# A minibinder against bacterial Dam methyltransferase

The target is bacterial DNA N-6-adenine-methyltransferase (Dam).

Target sequence: MKDKKSGIGSHHSANMKKDEWLTPPDVIEALGRFDLDPCSPINKPWATAKNHFSIKDDGLSQIWSGRVWCNPPYGLEAARWLNKLKNHKDGIALIFARTETKMFFDHVWNDADALLFIEGRLYFHHVDGSRAKANSGAPSVLIAYGKSNAEILKNCKIKGKYIQLS

Starting binder sequence: MSEFEDYYEMYLAAKEQYERSLELLEEGVISENHAQYAKEAFEFFKQQFLDKAPITPEEFEKEIERQRREQ

Computed backbone of the complex, before any changes:
Amino acid sequence: MKDKKSGIGSHHSANMKKDEWLTPPDVIEALGRFDLDPCSPINKPWATAKNHFSIKDDGLSQIWSGRVWCNPPYGLEAARWLNKLKNHKDGIALIFARTETKMFFDHVWNDADALLFIEGRLYFHHVDGSRAKANSGAPSVLIAYGKSNAEILKNCKIKGKYIQLS
Amino acid sequence: MSEFEDYYEMYLAAKEQYERSLELLEEGVISENHAQYAKEAFEFFKQQFLDKAPITPEEFEKEIERQRREQ
């Protein structure tokens, strides 16, 4: 066996069990209370905020208030949600880190106050409540809009890489 | 499949993202700060793979390629 340096000096590396990764409820608990989730799935098995808009409400057309949690639909639609969140100035989004895309440069690198690239991967639940297999090759990233939310990402218990953008 | 494959894919995605950021920097589309942020993300995901896997990403890539040739 080659003596290549790897995780020997790391608490959370090769000794971790496979199923000790974060779940979305753990993420919300670490970030504190949110007032609104404007892009919630209809049958989400856990609450993310006091108030929720679903696809039936068309959250982009609604007035947003309070501290916003946004886990937008994947793909080009994410840009519209991030743009509204940036203009709202008070919230945190969760997306896959496709940092090489024009969407990410335009709406995250250029617009956000901070990022937290999450260590490992998230487990999601199916709409029936069962725990889904992790099914993404891309990392997950939390994106803070507003300086108070950036400070929360910097100091929260979620393991990852914090980057202050502005 | 391999328990390290997800971490390798995260590393590879971040590597490609950083390499793309260097091209955009040369084209004047992004700033040096943005390229530096992409570099920091890449280094983080590289270290994440090294913490989880008993081999380097380069060695893992060679093993995947060897297995493909033997198919």

All structures and binding effects here are computed rather than measured, and could be mistaken.

## Contacts along both binder helices

In step 1, the binder is altered by Asp6 to Leu and Tyr7 to Lys, and its predicted grip loosens. On helix 1, Asp6 forms a salt bridge with target Arg121, while Tyr7 rests against target Gly120. The variant cannot be placed reliably. Losing either the charge pair or the ring could be responsible, and the starting sequence remains the best design so far.

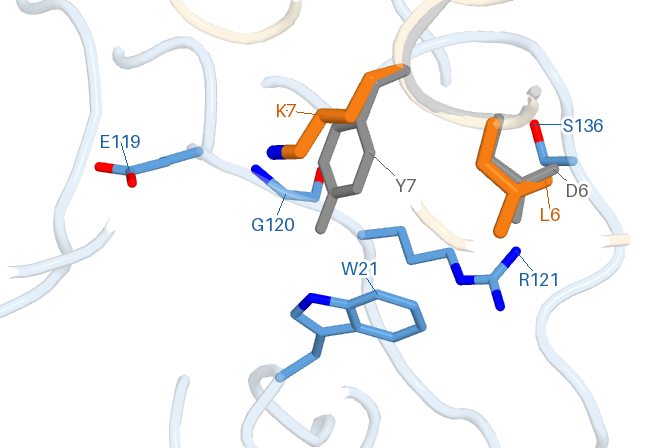
Asp6 to Leu and Tyr7 to Lys are overlaid on the earlier pose near target Gly120 and Arg121, with old side chains gray, new ones orange and target residues blue. Throughout, dashed lines are the polar contacts of just the one model drawn; only those that persist from model to model count as bonds in the text.

With His34 to Glu in step 2, the modelled complex seems more loosely bound. His34, on helix 2, lies against target Trp109 and hydrogen-bonds to Asn110. No dependable pose emerges for glutamate, but a carboxylate is plausibly a poor neighbor for an indole ring.

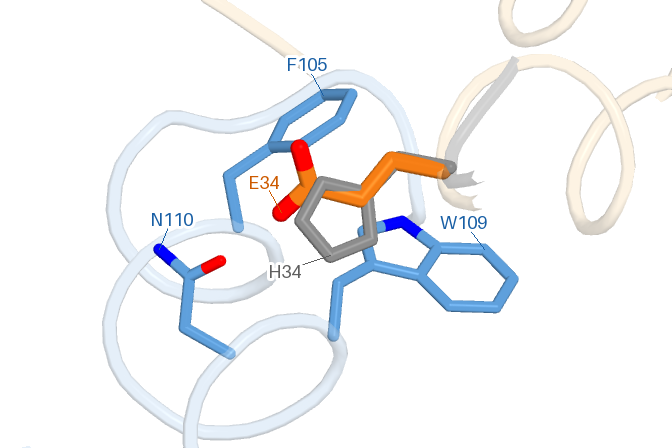
His34 to Glu is overlaid on the earlier pose beside target Phe105, Trp109 and Asn110.

If the binder takes Gln17 to Tyr and Phe44 to Trp, as in step 3, it is expected to bind less strongly. Gln17, on helix 1, hydrogen-bonds to target Thr99, Glu100 and the Ala97 backbone. Phe44, on helix 2, covers target Glu119, Gly160 and Lys161. Tyrosine cannot reproduce an amide's bonding pattern, and tryptophan needs more room, but the variant's placement is uncertain and neither effect is isolated.

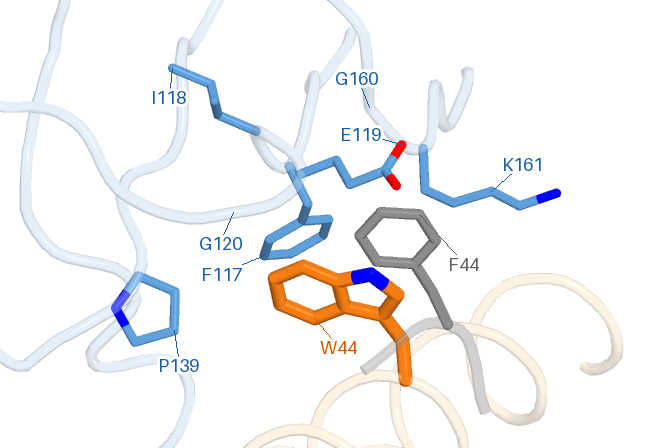
Phe44 to Trp is shown with target Glu119, Gly160 and Lys161.

Step 4 changes Glu40 to Tyr, which weakens the predicted hold. Glu40, on helix 2, only grazes target Lys161 and Ile163. Perhaps its charge usefully complements the lysine, but such marginal contacts, with no trustworthy pose for tyrosine, do not explain the loss.

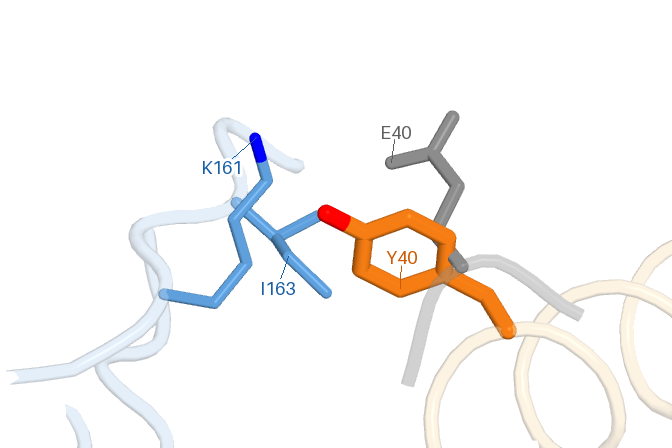
Glu40 to Tyr is shown beside target Lys161 and Ile163.

With Ser21 to Pro in step 5, the computed complex looks less tightly bound. Ser21 makes no lasting target contact, and the variant's position is unresolved. Proline lacks the backbone NH that a helix needs, so I suspect it distorts helix 1.

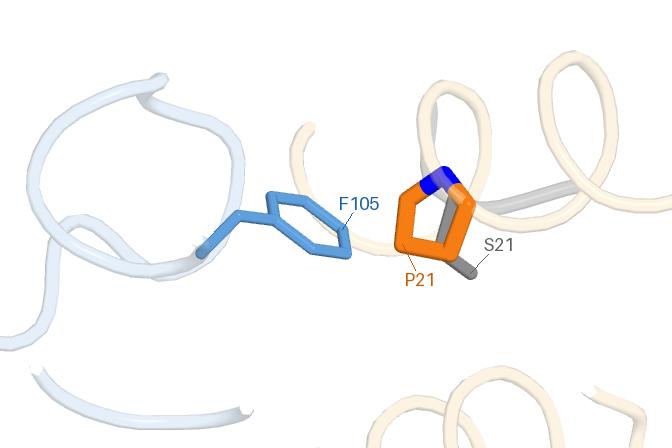
Ser21 to Pro is shown near target Phe105.

## Helix 1 at target Arg121

Given Asp6 to Trp in step 6, the binder is predicted to bind less strongly. An indole could in principle stack on target Arg121, but no convincing arrangement appears. Bulk seems a poor substitute for the salt bridge.

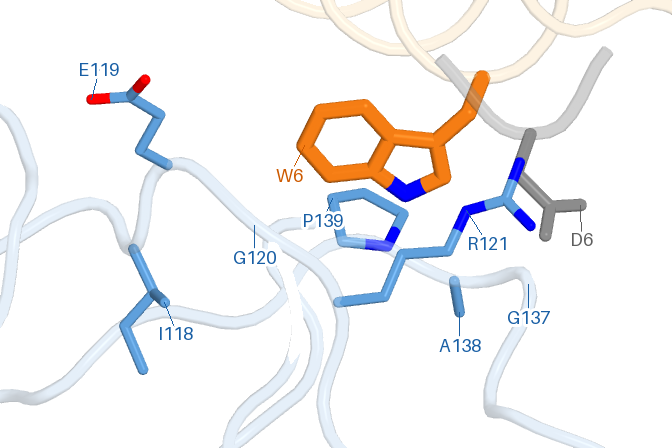
Asp6 to Trp is shown with target Gly120, Arg121 and Pro139.

Step 7 changes Asp6 to Lys, and the predicted grip slackens. A positive charge would now face target Arg121, though the pose is too uncertain to inspect. All three replacements of Asp6 remove the carboxylate, suggesting that the acid matters. No mutation has yet been kept.

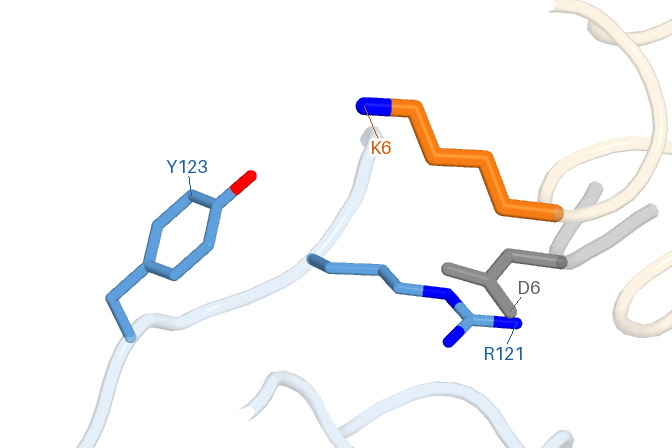
Asp6 to Lys is shown beside target Arg121 and Tyr123.

## The face of helix 2 and its neighbors on helix 1

With Tyr37 to Trp in step 8, the modelled complex seems more tightly bound. Both rings contact target Trp109, Ile163 and Leu165, so the larger indole probably fills the same hydrophobic patch more completely. The binder also shifts, bringing its Phe44 against target Phe117. Trp37 is carried forward in the new best design so far.

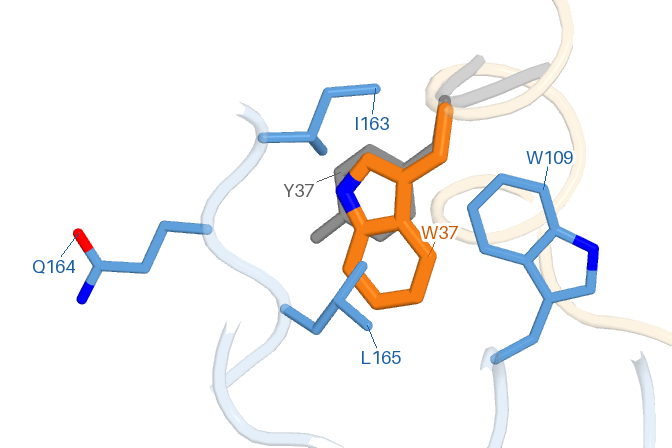
Tyr37 to Trp is shown with target Trp109, Ile163 and Leu165, the old binder overlaid on the new pose.

If this design is edited by Trp37 to Met and Glu40 to Gln, as in step 9, it is expected to bind far less strongly. A flexible chain replaces the broad ring on the target's hydrophobic patch, and the charge near target Lys161 disappears. The variant has no well-defined placement, and either change could contribute.

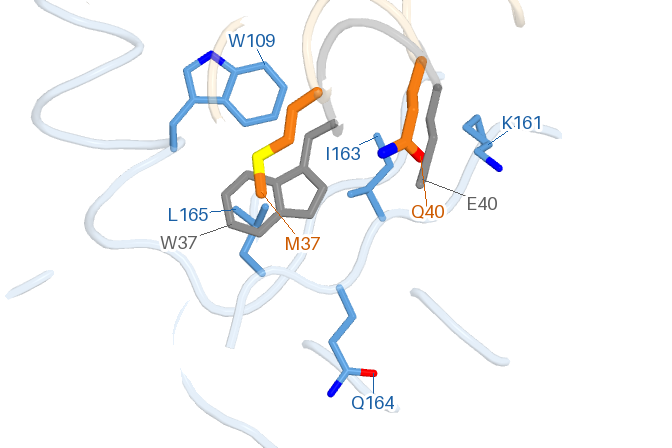
Trp37 to Met and Glu40 to Gln are shown with target Trp109, Lys161, Ile163 and Leu165.

Step 10 alters Phe44 to Lys, greatly loosening the predicted grip. The phenyl ring spans target Phe117, Glu119, Gly160 and Lys161. Lysine might have paired with that glutamate, but no credible pose supports this. The site probably favors a flat, nonpolar surface.

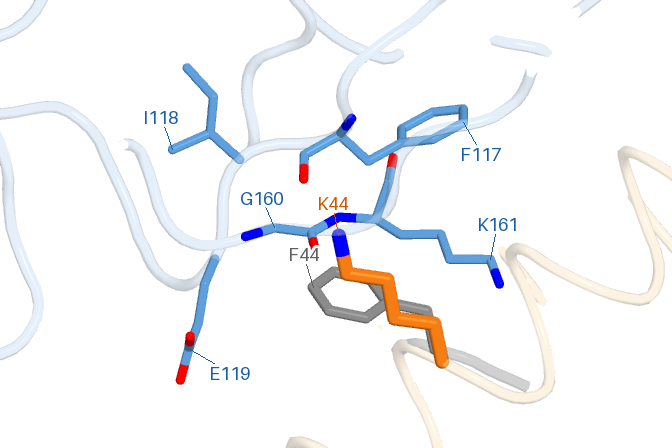
Phe44 to Lys is overlaid on the earlier pose near target Phe117, Glu119, Gly160 and Lys161.

With Glu9 to Arg and His34 to Glu in step 11, the computed complex seems much more loosely bound. In the best design so far, Glu9 on helix 1 forms a salt bridge with target Arg121, and His34 hydrogen-bonds to target Asn110. Both interactions are put at risk, and this variant, whose position is unclear, cannot separate the two effects.

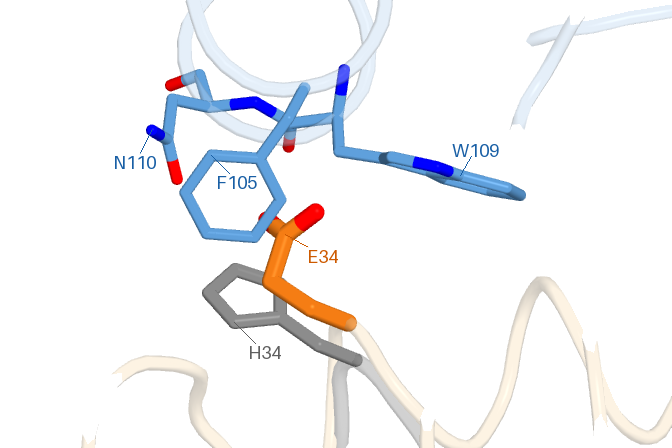
His34 to Glu is superimposed on the earlier pose with target Phe105, Trp109 and Asn110.

If the binder receives only Glu9 to Arg, as in step 12, it is predicted to bind about as strongly. The salt bridge gives way to contact with target Gly137. The pose shifts, so that binder Tyr7 meets target Gly120 while binder Gln17 stops packing against target Thr99. These exchanges may cancel, and the mutation is not kept. Suspicion for step 11 now falls on Glu34.

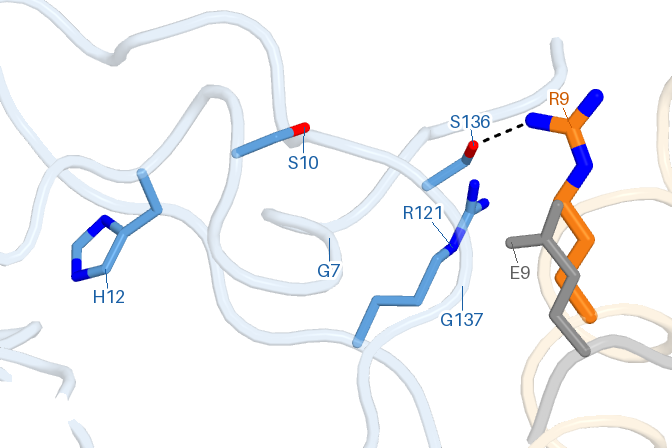
Glu9 to Arg is shown with target Arg121, Ser136 and Gly137.

Step 13 changes Ala41 to Thr, and the predicted hold weakens sharply. The alanine methyl on helix 2 sits directly against target Phe117. Threonine yields no reliable pose; its branched, partly polar side chain probably does not fit where the two proteins approach so closely.

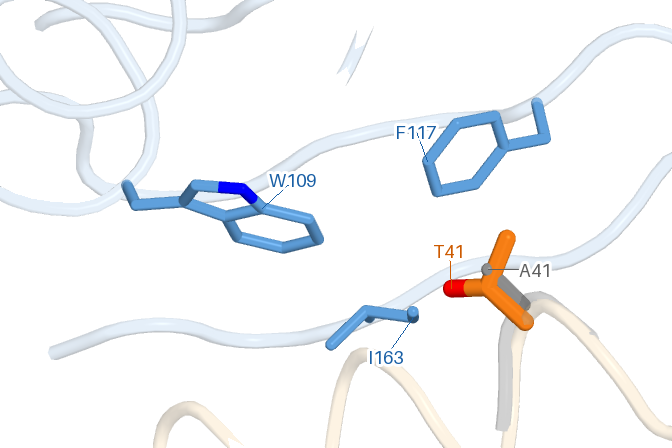
Ala41 to Thr is overlaid on the earlier pose near target Trp109, Phe117 and Ile163.

With His34 to Gln and Trp37 to Arg in step 14, the modelled complex looks far looser. Glutamine might preserve a hydrogen bond to target Asn110, while arginine would bring charge onto target Trp109, Ile163 and Leu165. That seems costly, but the new contacts are unresolved and neither mutation is tested alone.

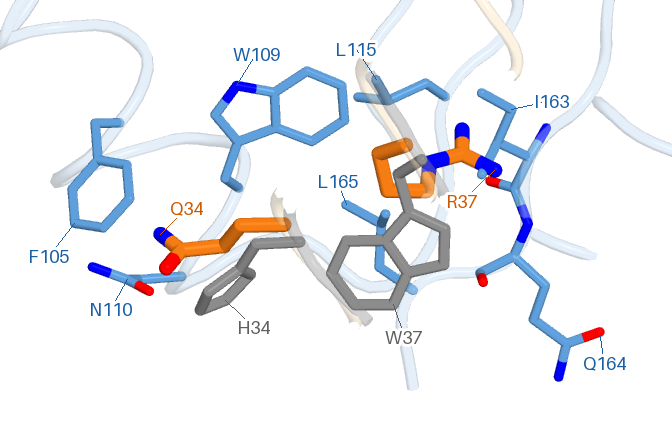
His34 to Gln and Trp37 to Arg are overlaid on the earlier pose with target Trp109, Asn110, Ile163 and Leu165.

Given His34 to Glu alone in step 15, the Trp37 binder is expected to bind far less strongly. Replacing the histidine that bonds to target Asn110 again leaves the pose undetermined. This mutation is enough to account for step 11, and supports the idea that an acid is unwelcome beside the target's aromatic rings.

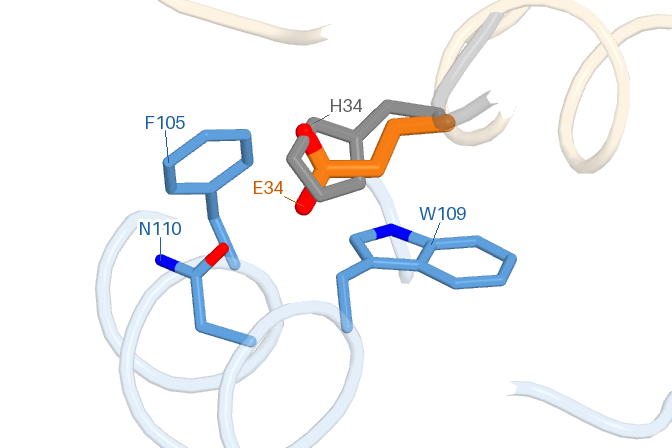
His34 to Glu is laid over the earlier pose next to target Phe105, Trp109 and Asn110.

Step 16 combines Gln17 to Tyr with Trp37 to Val, and the predicted grip becomes much weaker. The binder gives up the amide that bonds to target Thr99 and Glu100, along with most of the side chain covering the Trp109 patch. Either loss could matter, and the variant cannot be positioned with confidence.

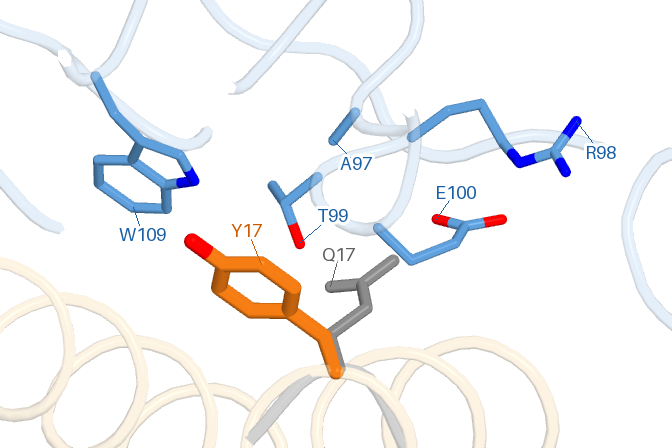
Gln17 to Tyr is overlaid on the earlier pose near target Ala97, Thr99 and Glu100.

With Glu5 to Leu and His34 to Ile in step 17, the modelled complex seems far more tightly bound. Position 34 trades its hydrogen bond to target Asn110 for nonpolar contact with target Phe105 and Trp109. Position 5, on helix 1, makes no persistent contact before or after. Hydrophobic packing by Ile34 is the natural explanation, though a contribution from Leu5 cannot be excluded. Both join Trp37 in the best design so far.

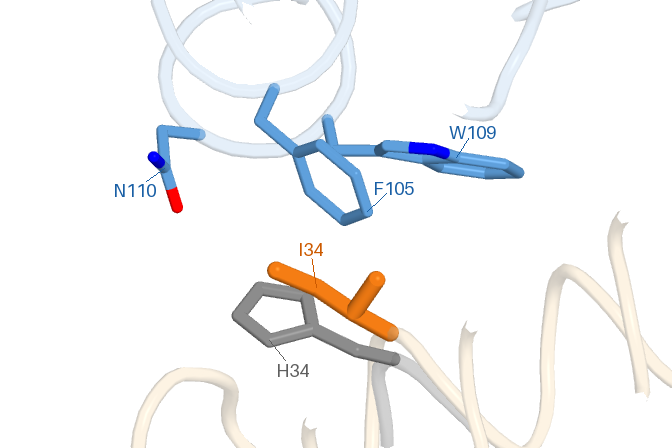
His34 to Ile is shown with target Phe105, Trp109 and Asn110.

## Around target Ile118 and the Gly137 loop

If this binder is edited by Phe45 to Tyr, as in step 18, it is predicted to bind more strongly. The ring, on helix 2, keeps its contacts with target Phe117 and Pro139, and now also touches Ile118 and hydrogen-bonds to its backbone. Elsewhere, binder Gln17 loses its hydrogen bond to target Glu100, and binder Phe44 leaves target Phe117. The added hydroxyl apparently outweighs those losses, and Tyr45 is kept.

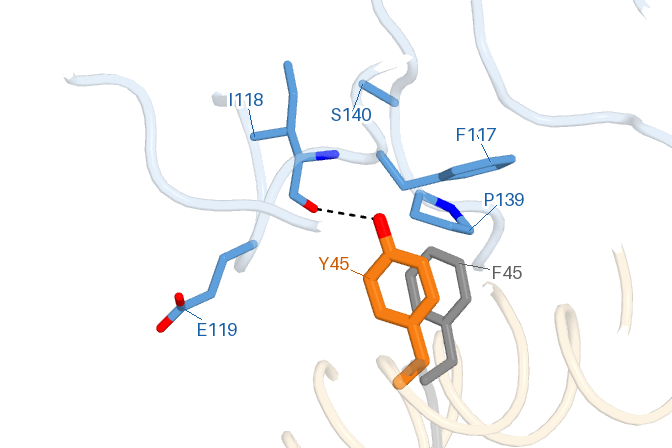
Phe45 to Tyr is shown with target Phe117, Ile118 and Pro139.

Step 19 changes Glu9 to Asp, leaving the predicted grip about as it was. The shorter acid still touches target Gly137 but no longer pairs with Arg121. As in step 12, this salt bridge looks dispensable. The design retains Glu9.

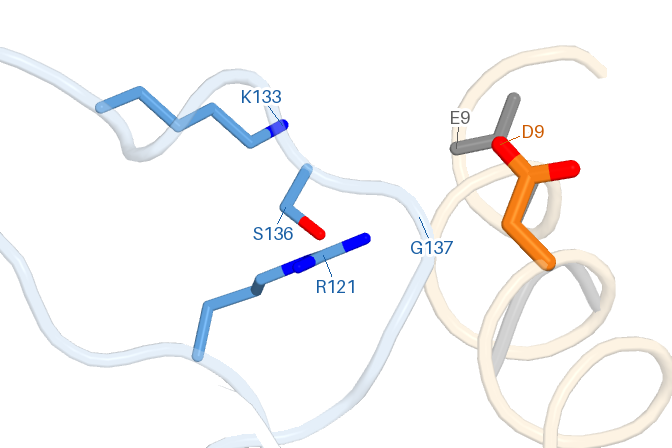
Glu9 to Asp is shown with target Arg121, Ser136 and Gly137.

## The whole interface

The best design overall comes from step 18 and carries Glu5 to Leu, His34 to Ile, Tyr37 to Trp and Phe45 to Tyr. It is predicted to bind far more strongly than the starting binder, and its interface is modelled with confidence.

Final binder sequence: MSEFLDYYEMYLAAKEQYERSLELLEEGVISENIAQWAKEAFEFYKQQFLDKAPITPEEFEKEIERQRREQ

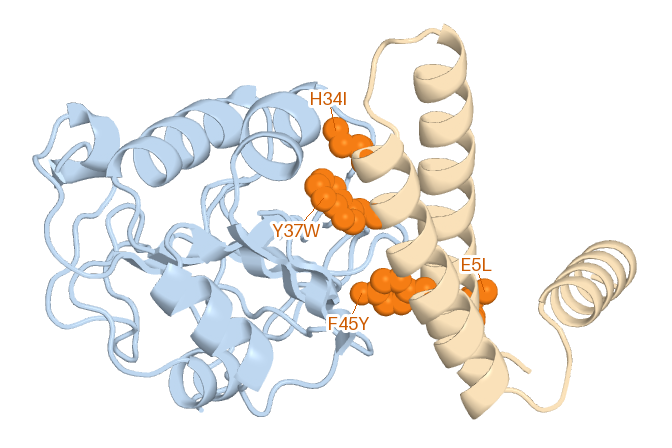
The final complex is shown with the target pale blue, the binder pale orange and the mutated side chains as orange spheres.

The predictions favor a largely hydrophobic face on binder helix 2: isoleucine at 34 against target Phe105 and Trp109, tryptophan at 37 over target Trp109, Ile163 and Leu165, a small alanine at 41 against target Phe117, and phenylalanine at 44 near target Gly160. At 45 they prefer tyrosine, which keeps the ring contacts while reaching the target's Ile118 backbone.

Around that face, the favored design keeps an acid at binder position 6 for target Arg121, whereas position 9 is more forgiving. Binder Gln17 hydrogen-bonds to target Ala97 and Thr99, binder Gln48 bonds to the target's Gly120 backbone, and binder Leu24 and Ile30 lie against target Phe105, although none of these four is tested on its own.

The predictions argue against glutamate at binder position 34, threonine at 41, lysine at 44, tyrosine at 40, proline at 21 and loss of the acid at 6. They also disfavor smaller or charged side chains at 37, though that evidence comes only from paired mutations.